Engineer: One glutamate stands out on this target: it lies on a helix, and three side chains of the starting binder converge on it. The target is a ribosome hibernation promoting factor from candidate division Zixibacteria, a member of a family that helps idle ribosomes rest. The binder is a nanobody. Here are both chains.

Target: MQTRITARHYQLNNGIKEFAEERISSLSKFFENIIDVHIILDQERHNQIAELAVKVYGTHLRSKAKSSDMRASIDQAVEKMEQQLKKYKTRLKQKDPEKITRSKTFQMGSLEQPGSF
Starting binder: QVQLVESGGGLVQAGGSLRLSCAASGRTSDIIRMGWFRQAQGKEREFVATIGTLFGTKYYTNSVKGRFTISRDDATNTVYLQMNSLKPEDTAIYYCAAKTRPSGRDPNRPELYDYWGQGTQVTVSS

A model of the two together, with the target as the first chain:
């Protein structure tokens, strides 16, 4: 997994850097197939902005949050990403081949013919 | 539960080098950061270096920058401290520490680390 923190118009200190890294680390506990994580920390007037870009197999996910507090913005961006990763994981399970085979022989062809003879 | 075992300490002349190792075992997947602290006789335990397990982000106390290098082997859950250009003031017991709980704080504080090794003595003679 490759990871990167970028600061734009925002002075990154060790506390914020560590907080961001720790919050991003929680994603890897739940989602083993993360390829890339990039967090961008920015400031516009009175908004502190956290944007998170996560690459997984087959797709790229993005989240963004802004508030008056960078730690809160990072938390919100990570929480939004967690929800997207949960949905992504659910979609992978729905492609499970077992759903294809379960119904056809006994349930789906139930308009079929009880022993006509 | 995490167990930490240090090795590599000893007696060395000023200007010499030592490499400390710390092997982690147990619930190592909970570890988010590992580091080294040291305590000289009659002094408080002080931060030396730390490395994150995910990003590999390193922090050093100013007095060791350019002389000490921290590194980690993910496959073996082992952290190393390469100590070059050793000075008598580097004499101390060196402790390995592991952090498993997020803090959002600068990781140079020993109270943020919840697991500790028994320490290994480093003595630098003049």
């Amino acid at each position: 997994m490759q990871t990167r923190i970028t600061a734009r118009h925002y002075q990154l200190n060790n506390g914020i850097k560590e907080f961001a890294e720790e919050r991003i680390s929680s994603l890897s506990k739940f989602f083993e197939n993360i390829i890339d994580v990039h967090i961008i920390l920015d400031q516009e007037r009175h908004n502190q902005i956290a944007e998170l870009a996560v690459k997984v197999y087959g797709t790229h996910l993005r989240s963004k949050a802004k508030s008056s507090d960078m730690r809160a913005s990072i938390d919100q961006a990570v929480e939004k990403m967690e929800q997207q990763l949960k949905k992504y994981k659910t979609r992978l399970k729905q492609k499970d081949p077992e759903k294809i085979t379960r119904s056809k022989t006994f349930q789906m062809g139930s308009l079929e013919q009880p022993g006509s003879f | 539960q995490v167990q930490l075992v240090e090795s590599g300490g000893g007696l060395v002349q000023a200007g010499g080098s030592l490499r400390l190792s710390c092997a982690a075992s147990g619930r190592t997947s909970d570890i988010i950061r590992m580091g080294w602290f040291r305590q000289a006789q009659g002094k408080e335990r002080e931060f030396v270096a730390t490395i994150g397990t995910l990003f590999g982000t390193k922090y050093y106390t100013n007095s060791v920058k350019g002389r000490f290098t921290i590194s980690r082997d993910d496959a073996t859950n082992t952290v190393y401290l390469q100590m070059n250009s050793l000075k008598p003031e580097d004499t101390a017991i060196y402790y390995c520490a592991a952090k498993t709980r997020p803090s959002g704080r600068d990781p140079n504080r020993p109270e943020l680390y919840d697991y500790w090794g028994q320490g290994t003595q480093v003595t630098v003679s003049s």

Analyst: That glutamate is target Glu21. Binder Arg33 forms a salt bridge with it, Phe55 packs against it, and Thr57 hydrogen-bonds to it. Glu18 and Glu22 lie nearby, so this face of the helix is strongly acidic. Residues are counted straight along each chain, not by an antibody scheme. The structures and the outcomes alike are computed, not measured; whether any of these designs binds is unknown.

Engineer: Start in CDR2 with Thr57Val. How does it compare with the starting design?

Analyst: It is predicted to be neutral, so the starting design remains the template. Thr57 hydrogen-bonds to target Glu21; Val57 instead packs on Asn14, Lys17 and Glu18. The pose also shifts: binder Arg33 loses its salt bridge with Glu18, while Leu54 gains contact with Thr3. These gains and losses may roughly cancel.

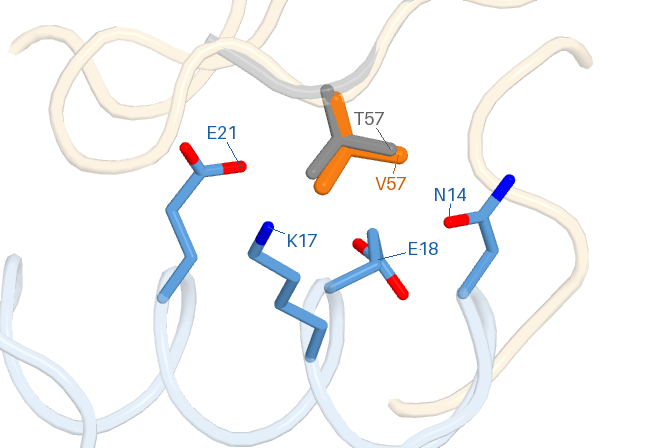
Thr57Val with target Asn14, Lys17, Glu18 and Glu21; the old side chain is gray, the new one orange and the target's residues blue. Throughout, dashed lines are the polar contacts of just the one model drawn; the discussion ignores those that don't recur across predictions.

Engineer: Next, three substitutions together: Ser29Arg + Phe55Leu + Pro102Ile.

Analyst: This variant outperforms the template in silico, and all three substitutions carry forward. Ser29 has no steady contact, whereas the Arg29 side chain forms a salt bridge with target Glu32 and hydrogen-bonds to the backbone of Ser28. Phe55 packs on Thr3, Glu21 and Ile24; Leu55 reaches a wider patch that includes Thr3, Arg4, Ile5 and Ala20. Ile102 keeps Pro102's contact with Glu22 and adds Ser26. The opposite charges of Arg29 and Glu32 plausibly help, but the whole pose is different and no single substitution can claim the gain.

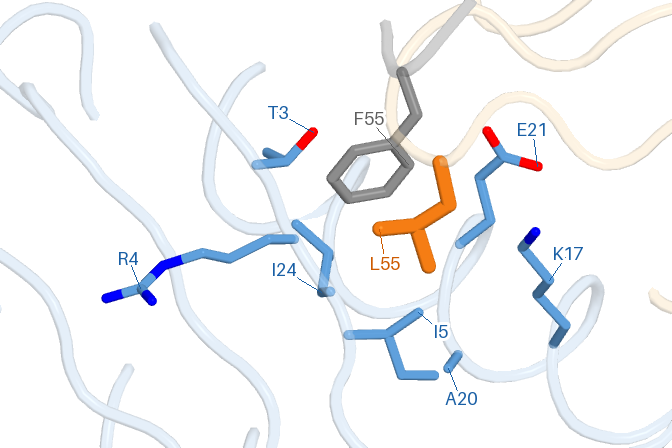
Phe55Leu with target Thr3, Arg4, Ile5, Lys17, Ala20, Glu21 and Ile24.

Engineer: From that template, what does Arg29Glu + Leu54Ile + Thr100Arg do?

Analyst: Predicted affinity is much lower, and the template stands. Before the change, Arg29 pairs with Glu32, Leu54 packs on Met1, Thr3, Glu21, Ile24 and Ser25, and the backbone of Thr100 hydrogen-bonds to target Lys29. The model finds no trustworthy placement for the variant, so its new contacts can't be read. One likely contributor is Glu29, which would put a negative charge where Arg29 met the negative Glu32.

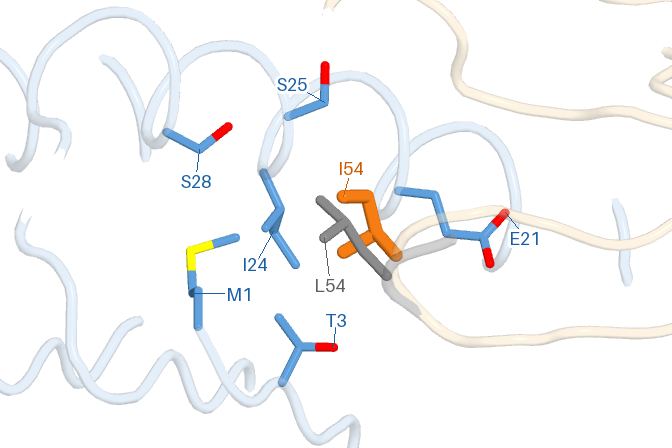
Leu54Ile with target Met1, Thr3, Glu21, Ile24, Ser25 and Ser28.

Engineer: And Thr57Asn + Arg101Ile + Pro107Leu?

Analyst: That is predicted to be strongly deleterious, and nothing carries over. In the template, Thr57 packs on Asn14 and Lys17 and hydrogen-bonds to Glu21. Arg101 and Pro107 only graze Lys29 and Glu18. The variant's pose is again too uncertain to interpret, so the contacts can't show which substitution does the harm.

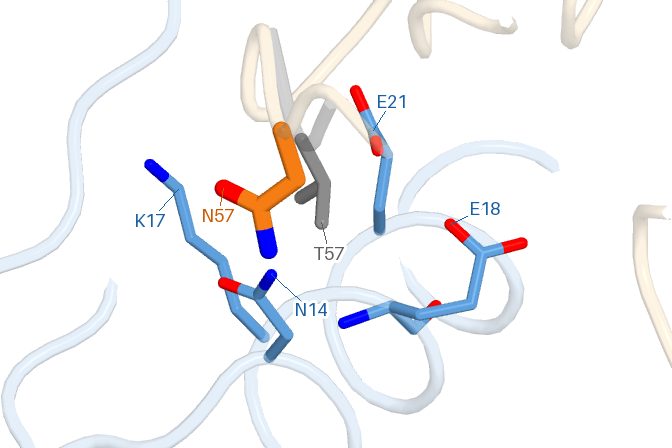
Thr57Asn with target Asn14, Lys17, Glu18 and Glu21.

Engineer: Try Arg29His + Thr57Lys + Thr100Ala.

Analyst: It falls far below the template in predicted affinity, and the template is kept. The residues replaced are Arg29, paired with Glu32; Thr57, bonded to Glu21 and packed on Lys17; and Thr100, whose backbone reaches Lys29. No reliable arrangement emerges for the replacements. Lys57 may be part of the problem, since it would bring a positive charge towards target Lys17, but the three changes are not separated.

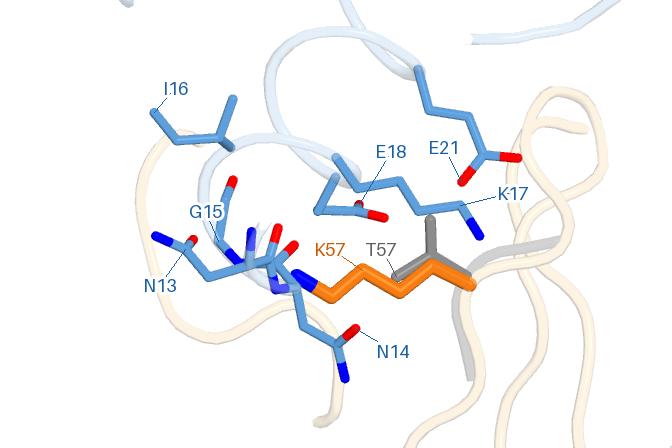
Thr57Lys with target Asn13, Asn14, Gly15, Ile16, Lys17, Glu18 and Glu21.

Engineer: Now a single substitution, Thr53Asn.

Analyst: The variant underperforms the template in silico, so Thr53 stays. Both Thr53 and Asn53 make only marginal contact with target Glu21, and no other contact changes. The contacts therefore don't explain the drop.

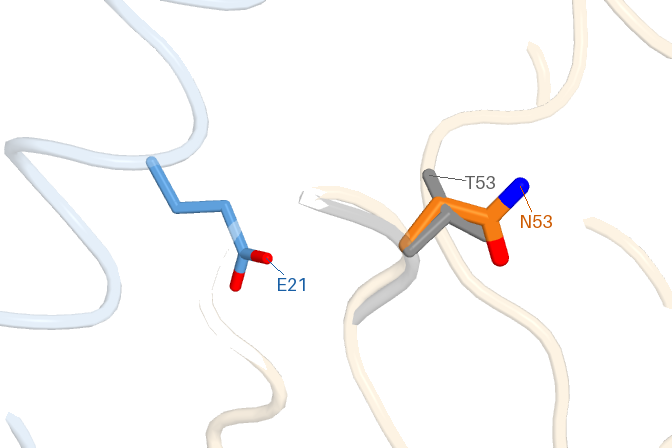
Thr53Asn with target Glu21.

Engineer: Tyr59Lys, also alone?

Analyst: Predicted affinity is higher, and Lys59 joins the template. That is surprising from the contacts. The Tyr59 side chain hydrogen-bonds to the backbone of target Asn14 and packs on Asn14 and Glu18, while Lys59 merely brushes Glu18. Leu54, Leu55 and Thr57 each lose a packing contact too. The contact list doesn't account for the gain.

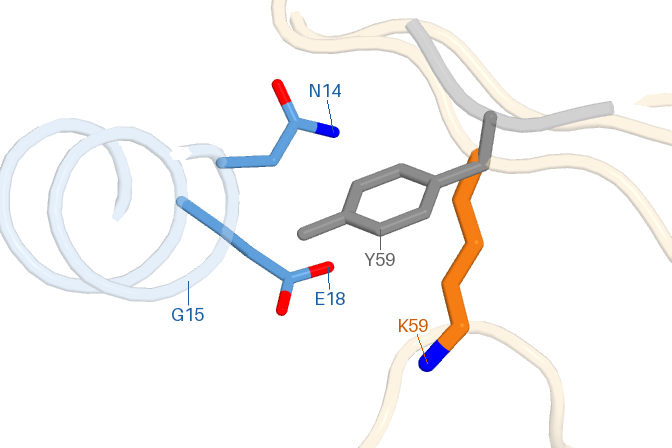
Tyr59Lys with target Asn14, Gly15 and Glu18.

Engineer: With Lys59 in place, does Thr57Val behave as it did at the outset?

Analyst: Yes, it is predicted to be neutral again, and the template keeps Thr57. The threonine packs on Lys17 and Glu18 and hydrogen-bonds to Glu21. Valine gives up that bond but packs on all three, while Leu55 loses its contact with Lys17. Nonpolar packing probably makes up for the missing hydrogen bond.

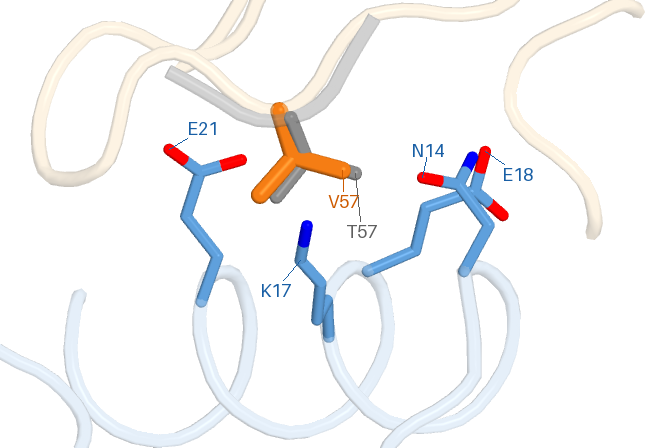
Thr57Val with target Asn14, Lys17, Glu18 and Glu21.

Engineer: Ile32His, in CDR1?

Analyst: This one is predicted to be deleterious, so Ile32 remains. Both side chains pack on target Ser25. Elsewhere Leu54 picks up Glu21, but the backbone of Lys58 loses its hydrogen bond to Asn14. Histidine is also more polar than isoleucine, which may suit this packing position less well.

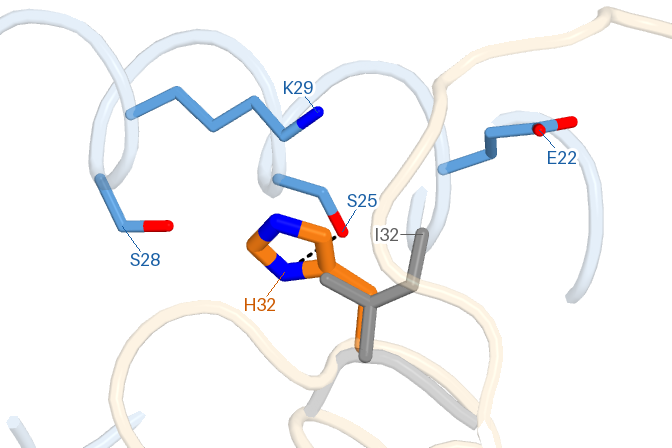
Ile32His with target Glu22, Ser25, Ser28 and Lys29.

Engineer: What about Ile32Asn + Leu55Met + Gly56Lys?

Analyst: Predicted affinity is lower, and the template is unchanged. Asn32 only skims Glu22 and Ser25, where Ile32 packs on Ser25. Met55 keeps Thr3, Ile5 and Glu21 but loses Arg4, Lys17 and Ile24. Position 56 keeps its backbone hydrogen bond to Glu21 with either residue. The polar Asn32 may weaken the packing, though the shared outcome can't be assigned to it.

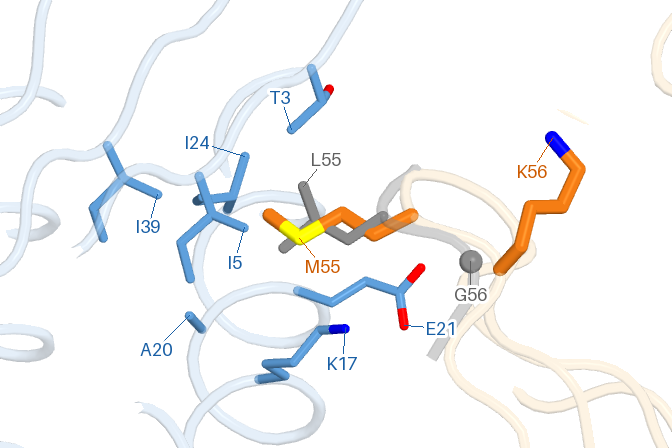
Leu55Met and Gly56Lys with target Thr3, Ile5, Lys17, Ala20, Glu21, Ile24 and Ile39.

Engineer: Then Leu54Met + Thr57Val + Lys59Asp.

Analyst: The combination outperforms the template in silico, and all three substitutions are kept. Met54 holds the same contacts as Leu54: Met1, Thr3, Ile24 and Ser25, plus a backbone hydrogen bond to Glu21. Val57 packs on Lys17, Glu18 and Glu21, and its backbone now bonds to Glu21. Asp59 packs on Glu18 despite their like charges, which would normally count against it. Thr57Val alone is neutral on the previous template, so the gain probably needs Met54, Asp59 or the combination; the contacts don't say which.

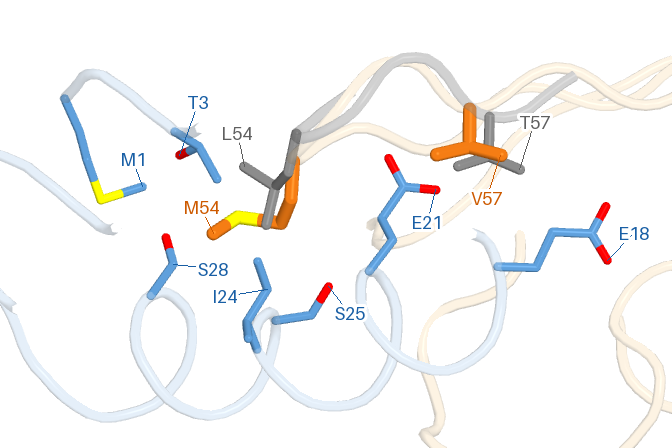
Leu54Met and Thr57Val with target Met1, Thr3, Glu18, Glu21, Ile24, Ser25 and Ser28.

Engineer: Gly52Ala + Leu55Tyr + Ile102Phe?

Analyst: Predicted affinity drops sharply, and the template holds. Gly52 hardly meets Glu21, but Leu55 packs across Thr3, Arg4, Ile5, Glu21 and Ile24, and Ile102 packs on Glu22 and Ser26. The model can't place this variant with confidence. All three new side chains are larger, so crowding is a possible cause.

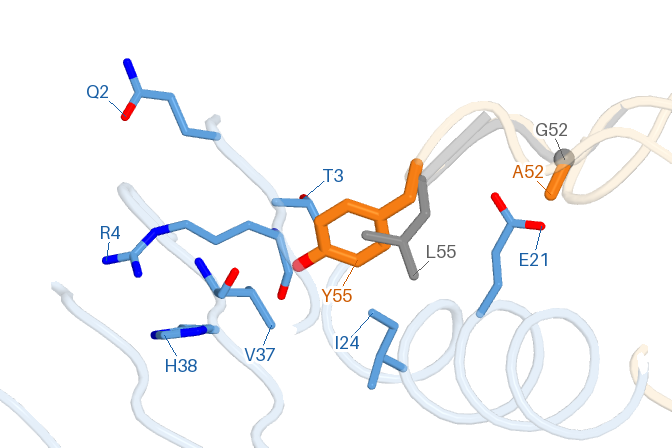
Leu55Tyr and Gly52Ala with target Gln2, Thr3, Arg4, Glu21, Ile24, Val37 and His38.

Engineer: Met54Leu + Val57Thr + Ile102Pro restores three earlier residues. Where does that land?

Analyst: It is predicted to be strongly deleterious, so Met54, Val57 and Ile102 stay. Leu54 matches Met54's contacts, and Thr57 regains its hydrogen bond to Glu21. Pro102, however, packs on Ser25 and Ser26 and no longer on Glu22. The backbone of Gly104 also loses its bond to Glu22, and Asp59 its packing on Glu18. Weaker contact around Glu22 may contribute, but the three substitutions aren't tested apart here.

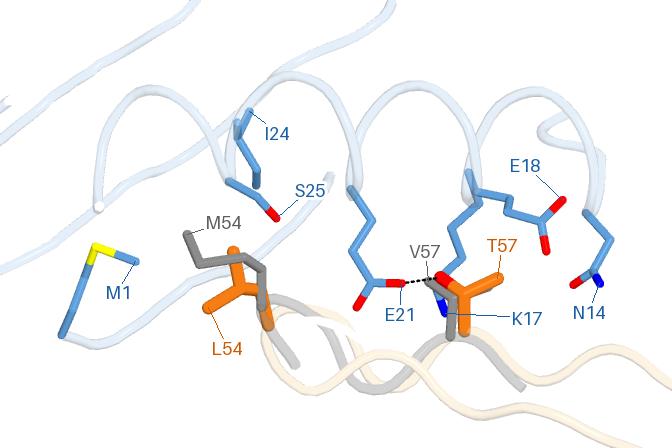
Met54Leu and Val57Thr with target Met1, Asn14, Lys17, Glu18, Glu21, Ile24 and Ser25.

Engineer: Lys58Thr?

Analyst: It is predicted to be neutral, and the template keeps Lys58. Either residue makes the same backbone hydrogen bond to target Asn14, so the side chain probably matters little.

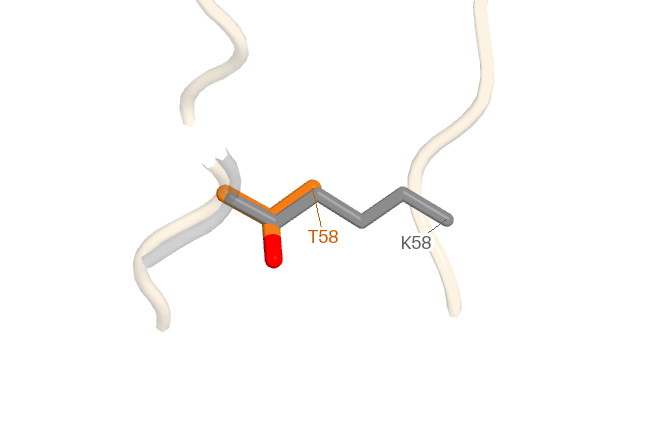
Lys58Thr, with no target residue close enough to be drawn.

Engineer: And Asp106Pro, in CDR3?

Analyst: No real change in predicted affinity, so Asp106 stays. Asp106 sits near Glu18, like charge facing like, and Pro106 removes that clash. But Arg33 loses its salt bridge with Glu18, and Asp59 its packing there. The relief and the losses may offset each other.

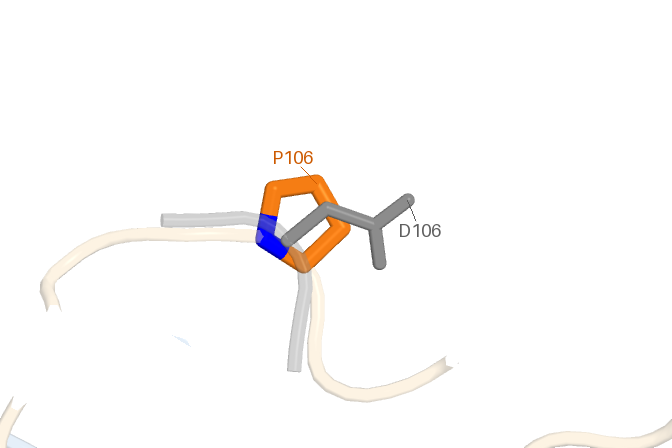
Asp106Pro, with no target residue close enough to be drawn.

Engineer: Which design finishes on top, and what separates it from the start?

Analyst: The best is the template carrying Ser29Arg, Leu54Met, Phe55Leu, Thr57Val, Tyr59Asp and Pro102Ile. It far outperforms the starting design in silico.

Final binder: QVQLVESGGGLVQAGGSLRLSCAASGRTRDIIRMGWFRQAQGKEREFVATIGTMLGVKDYTNSVKGRFTISRDDATNTVYLQMNSLKPEDTAIYYCAAKTRISGRDPNRPELYDYWGQGTQVTVSS

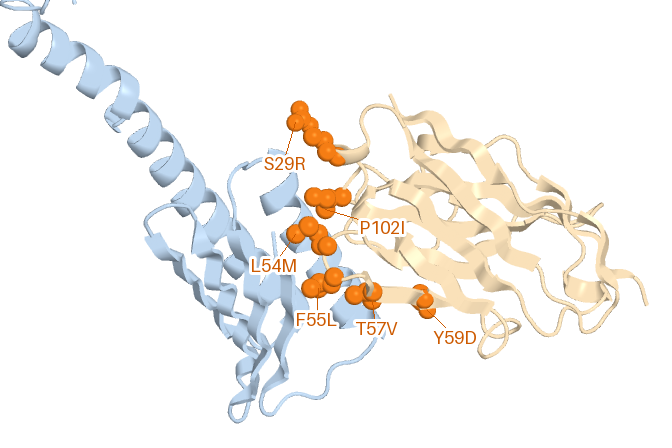
The whole final complex, with the target in pale blue, the binder in pale orange and the side chains that differ from the start as orange spheres.

Engineer: So what does this target want from a binder?

Analyst: The predictions favor positive charge against the acidic helix and compact nonpolar side chains beside it. Arg33 pairs with Glu18 and Glu21, and Lys99 with Glu22; neither is varied, so they are sensible to keep rather than proven essential.

At 54 and 55, Met or Leu and then Leu cover the patch from Met1 to Ile5 and Ile24. Ile54, Met55 and Tyr55 appear only in losing combinations, so doubt remains about each. Position 32 favors isoleucine: histidine alone is worse, and asparagine falls in a losing group. At 102, isoleucine serves best so far, with phenylalanine and proline implicated only alongside other changes.

Position 57 accepts threonine or valine about equally, while asparagine and lysine appear only in large failures. Thr53 is better left alone than changed to asparagine. At 59, lysine beats tyrosine by itself, and aspartate arrives in a winning group, so contact count is a poor guide there. Arg29 also arrives in a winning group, yet makes no steady contact in the final model; its value is unsettled. Positions 58 and 106 tolerate the single changes tried.

What to avoid, on these predictions, is a polar side chain at 32 and, more tentatively, added bulk at 52, 55 and 102 together or a negative charge at 29.